Designing a minibinder against a phage coil containing protein

How can a small protein cover a long, oily helical surface while accommodating the charged groups around it? That is the problem posed by this site on a coil containing protein from unclassified Caudoviricetes, where methionine, isoleucine, leucine and phenylalanine side chains lie among glutamates and lysines. Our 70-residue minibinder meets it mainly with its first and third helices.

The target sequence, possibly one domain of the protein: MKMSDKFQLPVFYECDPLSEVAKFSAWQGNGEICKSLFLAFDDCDADLICEAINNHDRMVEEIAEFREALPVIKQMIFSMKTNAHTFSNENVEEVSREGRAAMRLIDKLLAKLNQEGEG

The starting binder: SDELRREMKSVVDAFVRILVKEFSGVGQPSAESVEKLRRKAEASGSEFGRRFYLQAARTFAILKRLQALV

In silico complex, binder last:
């Protein structure tokens, strides 16, 4: 699910200085309709909220790109480990050790990315 | 998330260090290093060597991209 499917981006806010209520809005169409989206009350960080909403789709795409790249890197490390004597035969034991450590880092990060990617 | 970005950068830096060490003379992930690996694949006398260096070239291209993300 993309944020841009829910809102036309960018989202912006206006704060009533007397009430300190932030009103979040977005333009629809070719800038012809300003749609009010929601209010946030008291001591909200409206700048952070707008940043999170506006960057959501980009961040999701970047995380997905990273998640998809990790198995390719893992496969490269496995290939280097398997073929160490053909391409770098001085460091077979070190390549094997570094490869295992790198694979553990990849697995840990993938697990974290999958957990943080849950909605 | 700044914490996630830092962890991603740490992982990317670790893999770059490993791969640069193992593919000496290729250098850091860049358009030049990817091309060097593609030329090594073309110069390989076997299909196995060609696939290995093409895999390496793809990996360096991915790392170049990931470095830009983090």
């Amino acid at each position: 699910m993309k944020m841009s499917d829910k809102f036309q981006l960018p989202v912006f806010y206006e704060c009533d200085p007397l009430s300190e209520v932030a009103k979040f809005s977005a333009w629809q169409g070719n800038g012809e309709i300003c749609k009010s989206l929601f209010l946030a009350f008291d001591d909200c960080d409206a700048d952070l909220i707008c940043e999170a909403i506006n960057n959501h789709d980009r961040m999701v795409e970047e995380i997905a790109e990273f998640r998809e790249a990790l198995p390719v890197i893992k496969q490269m490390i496995f290939s280097m480990k398997t073929n160490a004597h053909t391409f770098s035969n001085e460091n077979v034991e070190e390549v094997s050790r570094e490869g295992r450590a790198a694979m553990r880092l990849i697995d840990k990060l993938l697990a974290k990315l999958n957990q943080e990617g849950e909605g | 998330s700044d914490e996630l970005r830092r962890e991603m950068k740490s992982v990317v830096d670790a893999f770059v260090r490993i791969l640069v060490k193992e593919f000496s003379g290729v250098g850091q992930p860049s358009a030049e290093s990817v091309e060097k690996l593609r030329r090594k694949a073309e110069a390989s006398g076997s299909e196995f060597g060609r696939r290995f260096y093409l895999q390496a070239a793809r990996t360096f291209a991915i790392l170049k991209r990931l470095q830009a993300l983090v």

All structures here, and all effects judged from their interfaces, are computed rather than measured. Each variant is made from and compared with the parent sequence, meaning the best design so far, and substitutions always refer to the binder.

1. Problem: Binder Q55, in helix 3, rests on target M76 and hydrogen bonds to S79 and the backbone of Q75. What does Q55T do? Solution: Computed binding goes down, and the parent sequence stays. The variant has no reliably predicted position on the target, so we can only infer that threonine, though polar, may be too short to reach glutamine's partners.

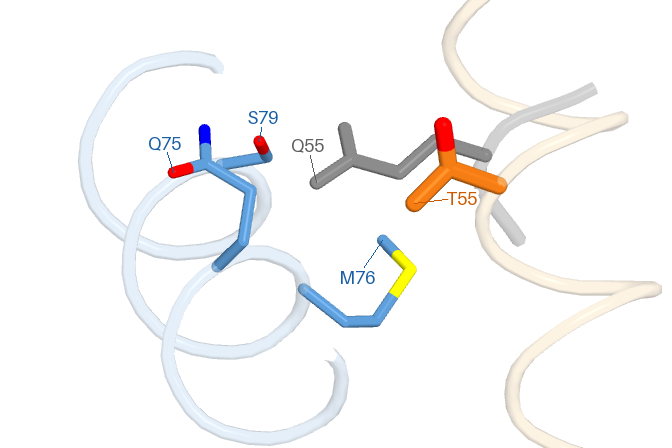
Q55T beside target Q75, M76 and S79, with the old side chain gray, the new one orange and target residues blue. Throughout, dashed lines are the polar contacts of just the one model drawn; some don't hold up in repeat predictions, and the text doesn't count them.

2. Problem: Binder F15, in helix 1, touches target I73, I77, A102 and I106, while binder F52, in helix 3, lies against target M76, S79, M80 and F87. How does F15W/F52V fare? Solution: It is predicted to weaken binding greatly and is dropped. No dependable complex emerges. Tryptophan may crowd one spot while valine underfills the other, but their effects cannot be separated.

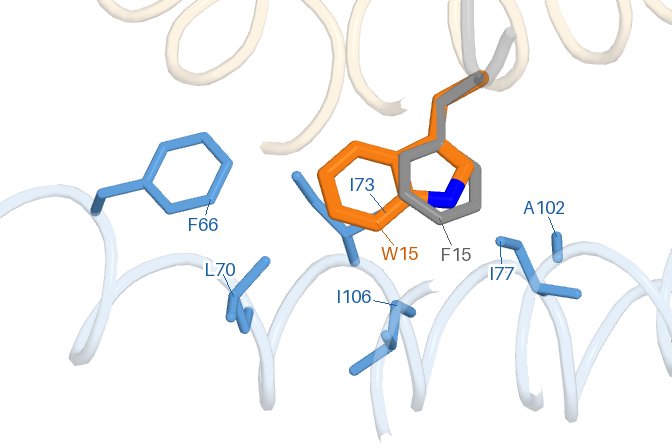
F15W among target F66, L70, I73, I77, A102 and I106.

3. Problem: Return to binder Q55 and its target partners Q75, M76 and S79. What happens with Q55Y? Solution: The predicted effect is negative, so glutamine remains. The binder's placement is again uncertain. Since both a smaller and a larger hydroxyl-bearing residue lose ground, glutamine's slender, flexible shape may be what suits this spot.

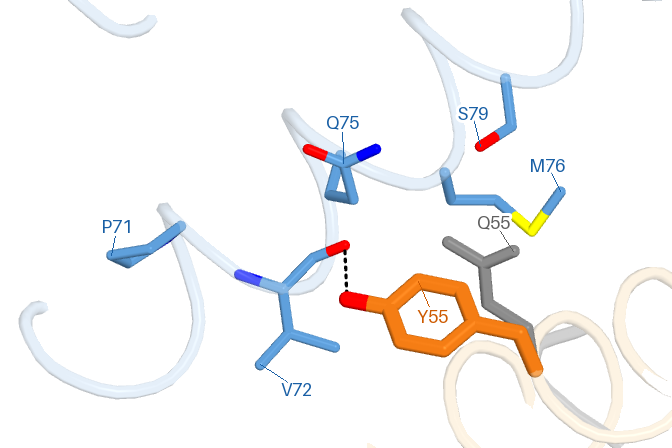
Q55Y with target P71, V72, Q75, M76 and S79.

4. Problem: Binder E22, in helix 1, touches target M80 and V95, hydrogen bonds to S88 and sits near the like charge of E98. What follows from E22F? Solution: Computed binding goes up, and this variant becomes the parent sequence. The ring contacts target M80, A84, F87 and V95, while binder L4 loses target I63. Covering a nonpolar patch and removing a repulsion probably outweigh the lost hydrogen bond.

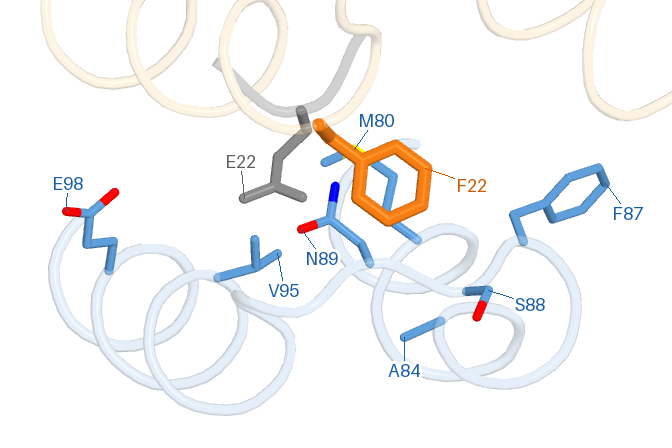
E22F with target M80, A84, F87, S88, V95 and E98.

5. Problem: Binder M8, in helix 1, lies against target F66 and L109. Does the more polar side chain of M8Q make a difference? Solution: The predicted effect is neutral, and methionine is kept. Glutamine reaches the same partners, and binder V70 gains contact with target F66. Similar length and flexibility may be enough here.

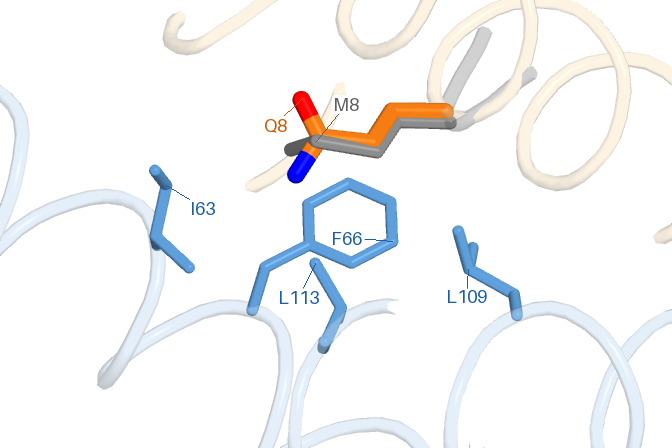
M8Q near target I63, F66, L109 and L113.

6. Problem: The ring of binder F15 meets target I73, I77, A102 and I106. What happens when F15A cuts it back to a methyl group? Solution: The substitution is predicted to strengthen binding and is carried forward. Alanine only grazes target I73, but binder V11, K21 and T59 gain contacts with target I106, E90 and I73, respectively. Perhaps the ring is too bulky, and removing it lets the surrounding surfaces settle together.

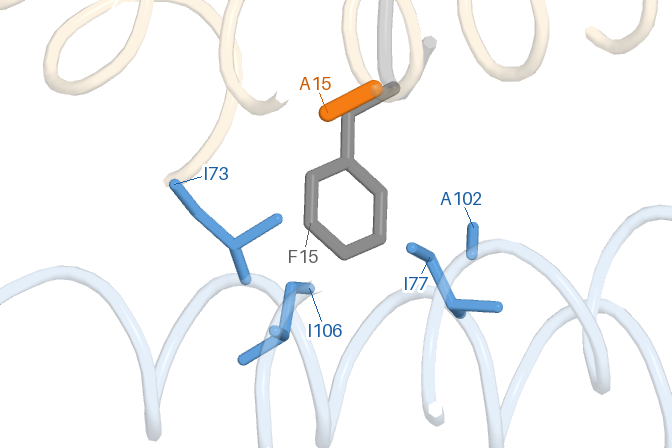
F15A facing target I73, I77, A102 and I106.

7. Problem: In helix 1, binder A15 just brushes target I73, and binder I18 touches target E98. What should we expect of A15I/I18Y? Solution: The predicted effect is positive, and both substitutions enter the parent sequence. I15 contacts target I73 and I106. Y18 lies against target I77, M80, V95, E98 and G99 and hydrogen bonds to the V95 backbone. Binder Q55 loses its hydrogen bonds, suggesting that they are dispensable in this setting. Fuller packing probably explains the gain, though neither substitution can claim it alone.

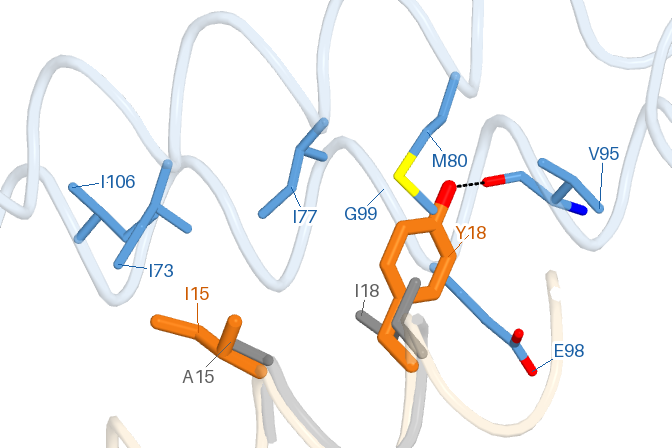
A15I/I18Y with target I73, I77, M80, V95, E98, G99 and I106.

8. Problem: Binder F22 now covers target M80, A84, F87, S88 and V95. How does F22L compare? Solution: Computed binding goes down, so phenylalanine stays. Leucine keeps target M80 and V95 and adds E90, but gives up A84, F87 and S88. The patch seems to reward the breadth of a ring as well as nonpolar character.

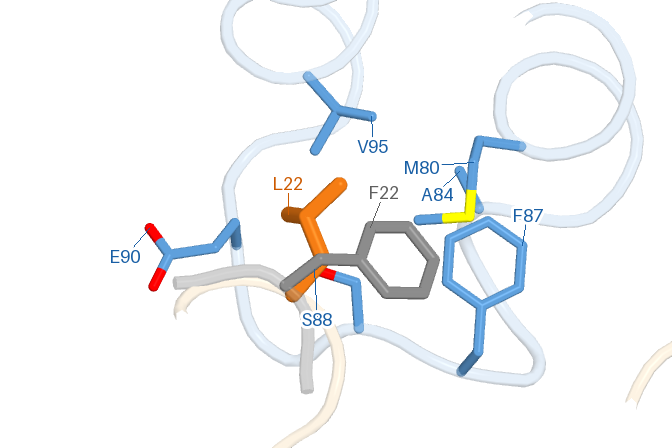
F22L amid target M80, A84, F87, S88, E90 and V95.

9. Problem: Binder R5, in helix 1, touches target M59 and forms a salt bridge with E62, but lies near the target's positively charged R58. What is the net result of R5L? Solution: Computed binding is about the same, and arginine is retained. Leucine keeps only the contact with target M59. Losing an attraction and a repulsion together may roughly cancel out.

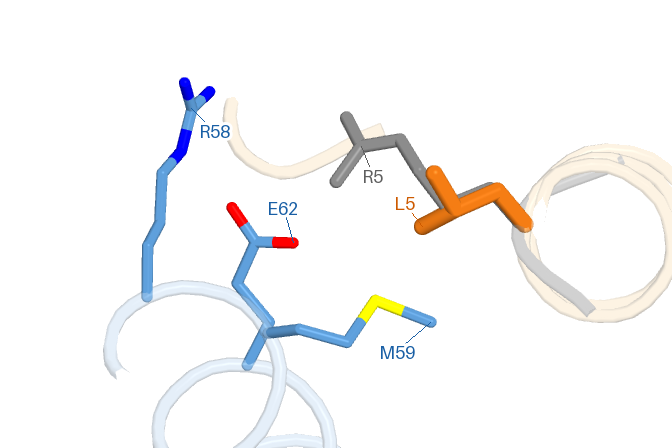
R5L beside target R58, M59 and E62.

10. Problem: Binder Y18 contacts target I77, M80, V95, E98 and G99, with a hydrogen bond to the V95 backbone. What does Y18W bring? Solution: It is predicted to weaken binding and is set aside. Tryptophan touches the same residues but hydrogen bonds to target E98 instead, and binder F22 loses target A84. Tyrosine's backbone bond may be worth more, or the larger ring may disturb its neighbor.

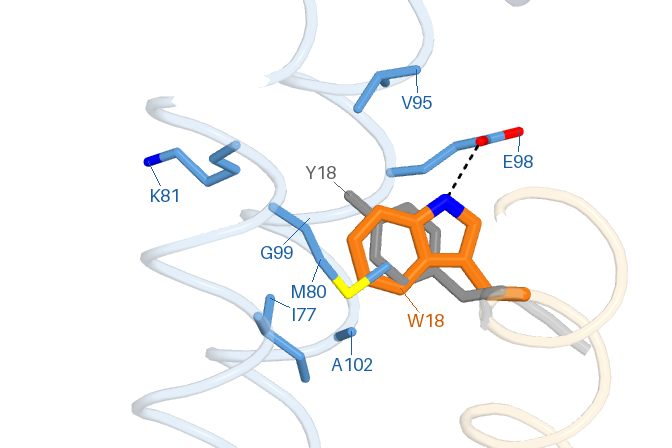
Y18W with target I77, M80, V95, E98 and G99.

11. Problem: In helix 3, binder F52 spans target M76, S79, M80 and F87, and binder Y53 also leans on target F87. How does F52I/Y53I turn out? Solution: Computed binding goes down sharply, and both rings are kept. I52 touches only target N83 and F87, while I53 makes no lasting contact. Leaving the target's methionines less covered is a plausible cause, although either substitution could contribute.

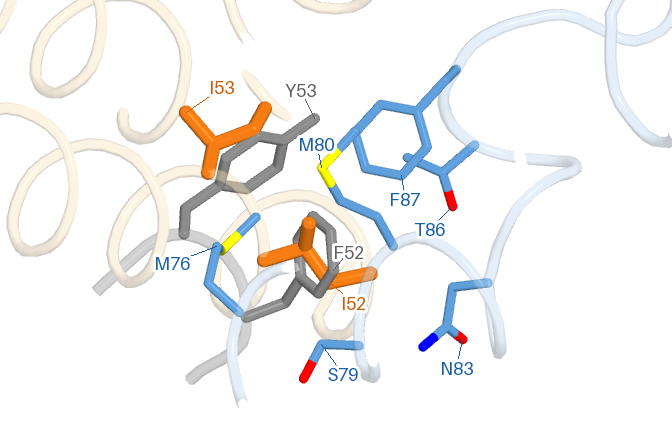
F52I/Y53I opposite target M76, S79, M80, N83, T86 and F87.

12. Problem: Binder F48, in helix 3, touches target N83 and F87. What is the effect of F48L? Solution: Predicted binding hardly moves, and the parent sequence stands. Leucine loses target N83 but still reaches F87, which suggests that a smaller nonpolar group suffices at this end of the interface.

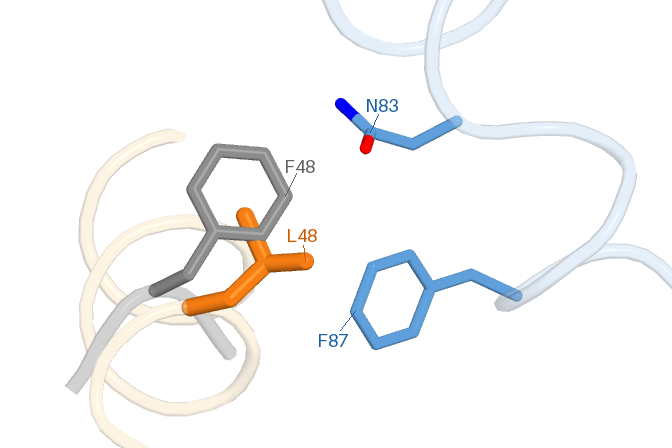
F48L next to target N83 and F87.

13. Problem: Binder I15 sits against target I73 and I106, and binder F52 against target M76, S79, M80 and F87. Where does I15W/F52M lead? Solution: The predicted effect is strongly negative, and neither substitution is adopted. M52 keeps the same partners, and W15 reaches target F66, L70, I73, I77 and I106, yet binder Y18 loses its hydrogen bond to the target backbone. Crowding at position 15 would fit the earlier gain from F15A, but M52 may share the blame. Touching more residues need not mean fitting better.

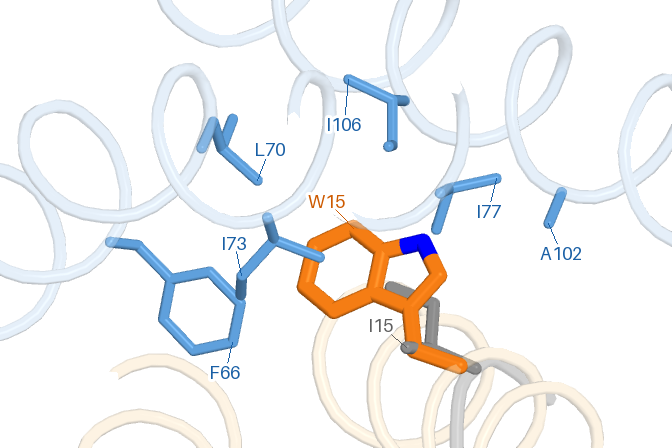
I15W among target F66, L70, I73, I77, A102 and I106.

14. Problem: Along helix 3, binder A56 touches target M76, and binder L66 touches target F66 and A69. What comes of A56D/L66I? Solution: The pair is predicted to weaken binding severely and is discarded. Without a trustworthy model of this complex, the new contacts are unknown. Aspartate may bury a charge against methionine, and isoleucine's branching near the backbone may spoil the fit, but neither is tested alone.

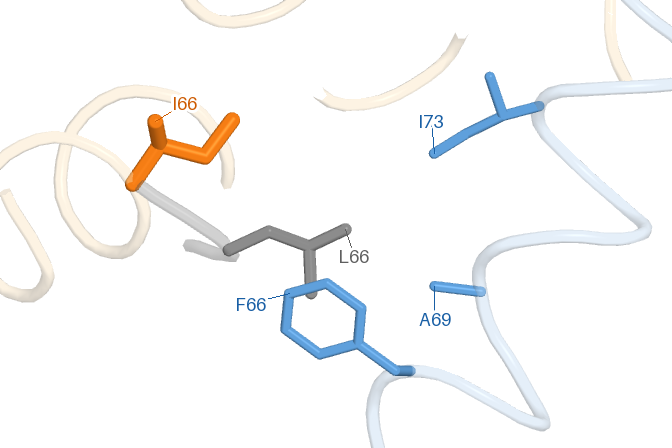
L66I, with the variant laid onto the parent's pose, near target F66, A69 and I73.

15. Problem: Binder K21, in helix 1, touches target E90 and forms salt bridges with E94 and E98. Does K21R change matters? Solution: The predicted effect is neutral, so lysine stays. Arginine keeps those interactions and adds a salt bridge to target E90. The extra pairing brings no evident benefit, possibly because water competes well for these charges.

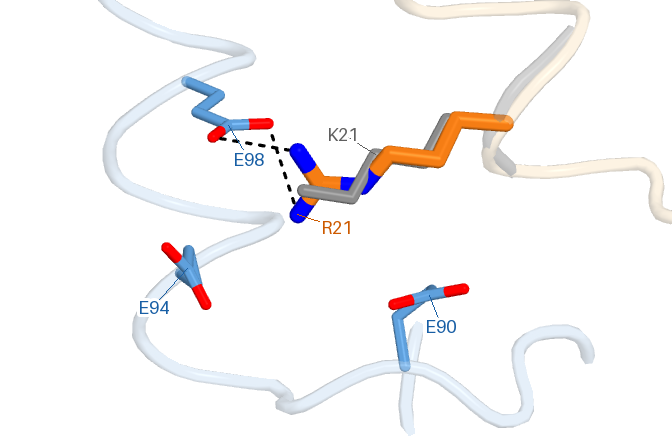
K21R with target E90, E94 and E98.

16. Problem: Binder A14, in helix 1, makes only glancing contact with target L105. How does the interface respond to A14Y? Solution: Computed binding goes down, and alanine remains. Tyrosine reaches target A102 and L105, but binder K21 loses its packing against target E90, and binder F22 trades target A84 and F87 for E94. The added bulk may shift helix 1 away from more valuable contacts.

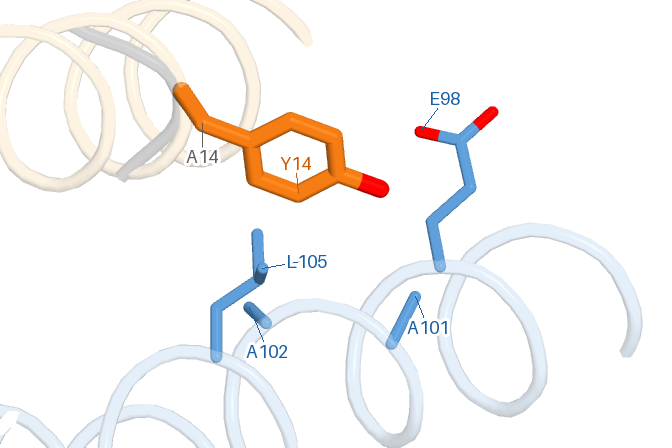
A14Y beside target E98, A101, A102 and L105.

17. Problem: Binder R65, in helix 3, forms a salt bridge with target E65. What does R65K do? Solution: Computed binding holds about level, and the parent sequence is unchanged. Lysine makes the same bridge, so either positive group appears to serve.

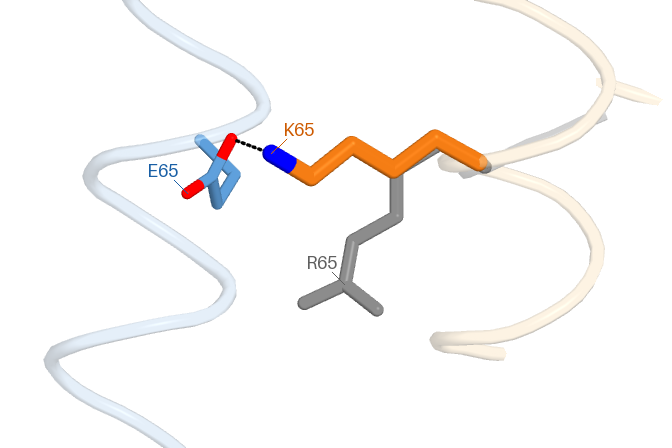
R65K facing target E65.

18. Problem: Binder L69, at the end of helix 3, rests on target E62, E65 and F66. How does L69M compare? Solution: There is essentially no predicted effect, and leucine is kept. Methionine retains target E62 and E65 but loses F66, and binder I62 loses target A69. These particular contacts seem to matter little.

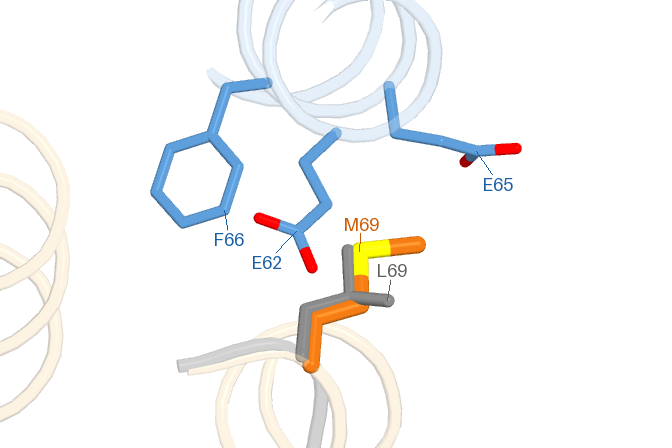
L69M near target E62, E65 and F66.

The best design overall is variant 7, which carries F15I/I18Y/E22F relative to the start. Its interface is modelled with confidence, and its predicted binding is far stronger than that of the starting binder.

Its sequence: SDELRREMKSVVDAIVRYLVKFFSGVGQPSAESVEKLRRKAEASGSEFGRRFYLQAARTFAILKRLQALV

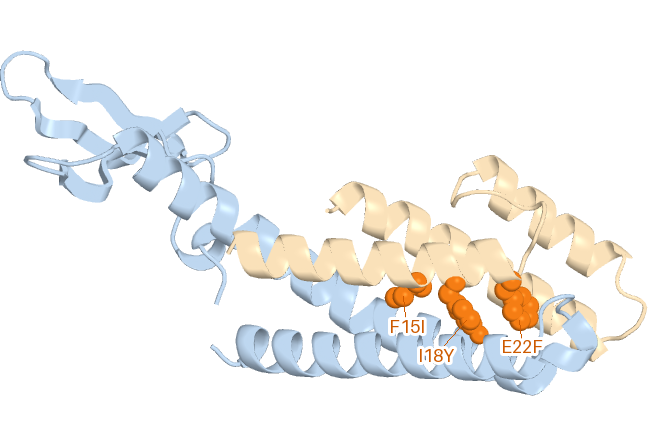
The whole final complex, with the target pale blue, the binder pale orange and the side chains that differ from the start as orange spheres.

What, then, does this target want from a binder? On helix 1, the predictions favor nonpolar side chains of carefully matched size. Position 22 does best with phenylalanine, spread over target M80, A84, F87 and V95. Position 18 prefers tyrosine to tryptophan, combining packing with a hydrogen bond to the target backbone. Position 15, facing target I73 and I106, suits a small or medium aliphatic residue, with isoleucine supported only in company with Y18.

On helix 3, the predictions favor keeping glutamine at 55 and the aromatic pair F52 and Y53, which together cover target M76, M80 and F87. They also favor keeping binder A56 and L66, although the evidence for these and for the aromatic pair comes only from double substitutions. Lysine and arginine serve about equally at binder positions 21 and 65, opposite target glutamates, and positions 5, 8, 48 and 69 tolerate the replacements tried.

The predictions argue against a large ring at binder position 14 or 15, glutamate or the smaller leucine at 22, and probably a charge at 56. Above all, they favor side chains that fill their own space while leaving their neighbors' contacts intact.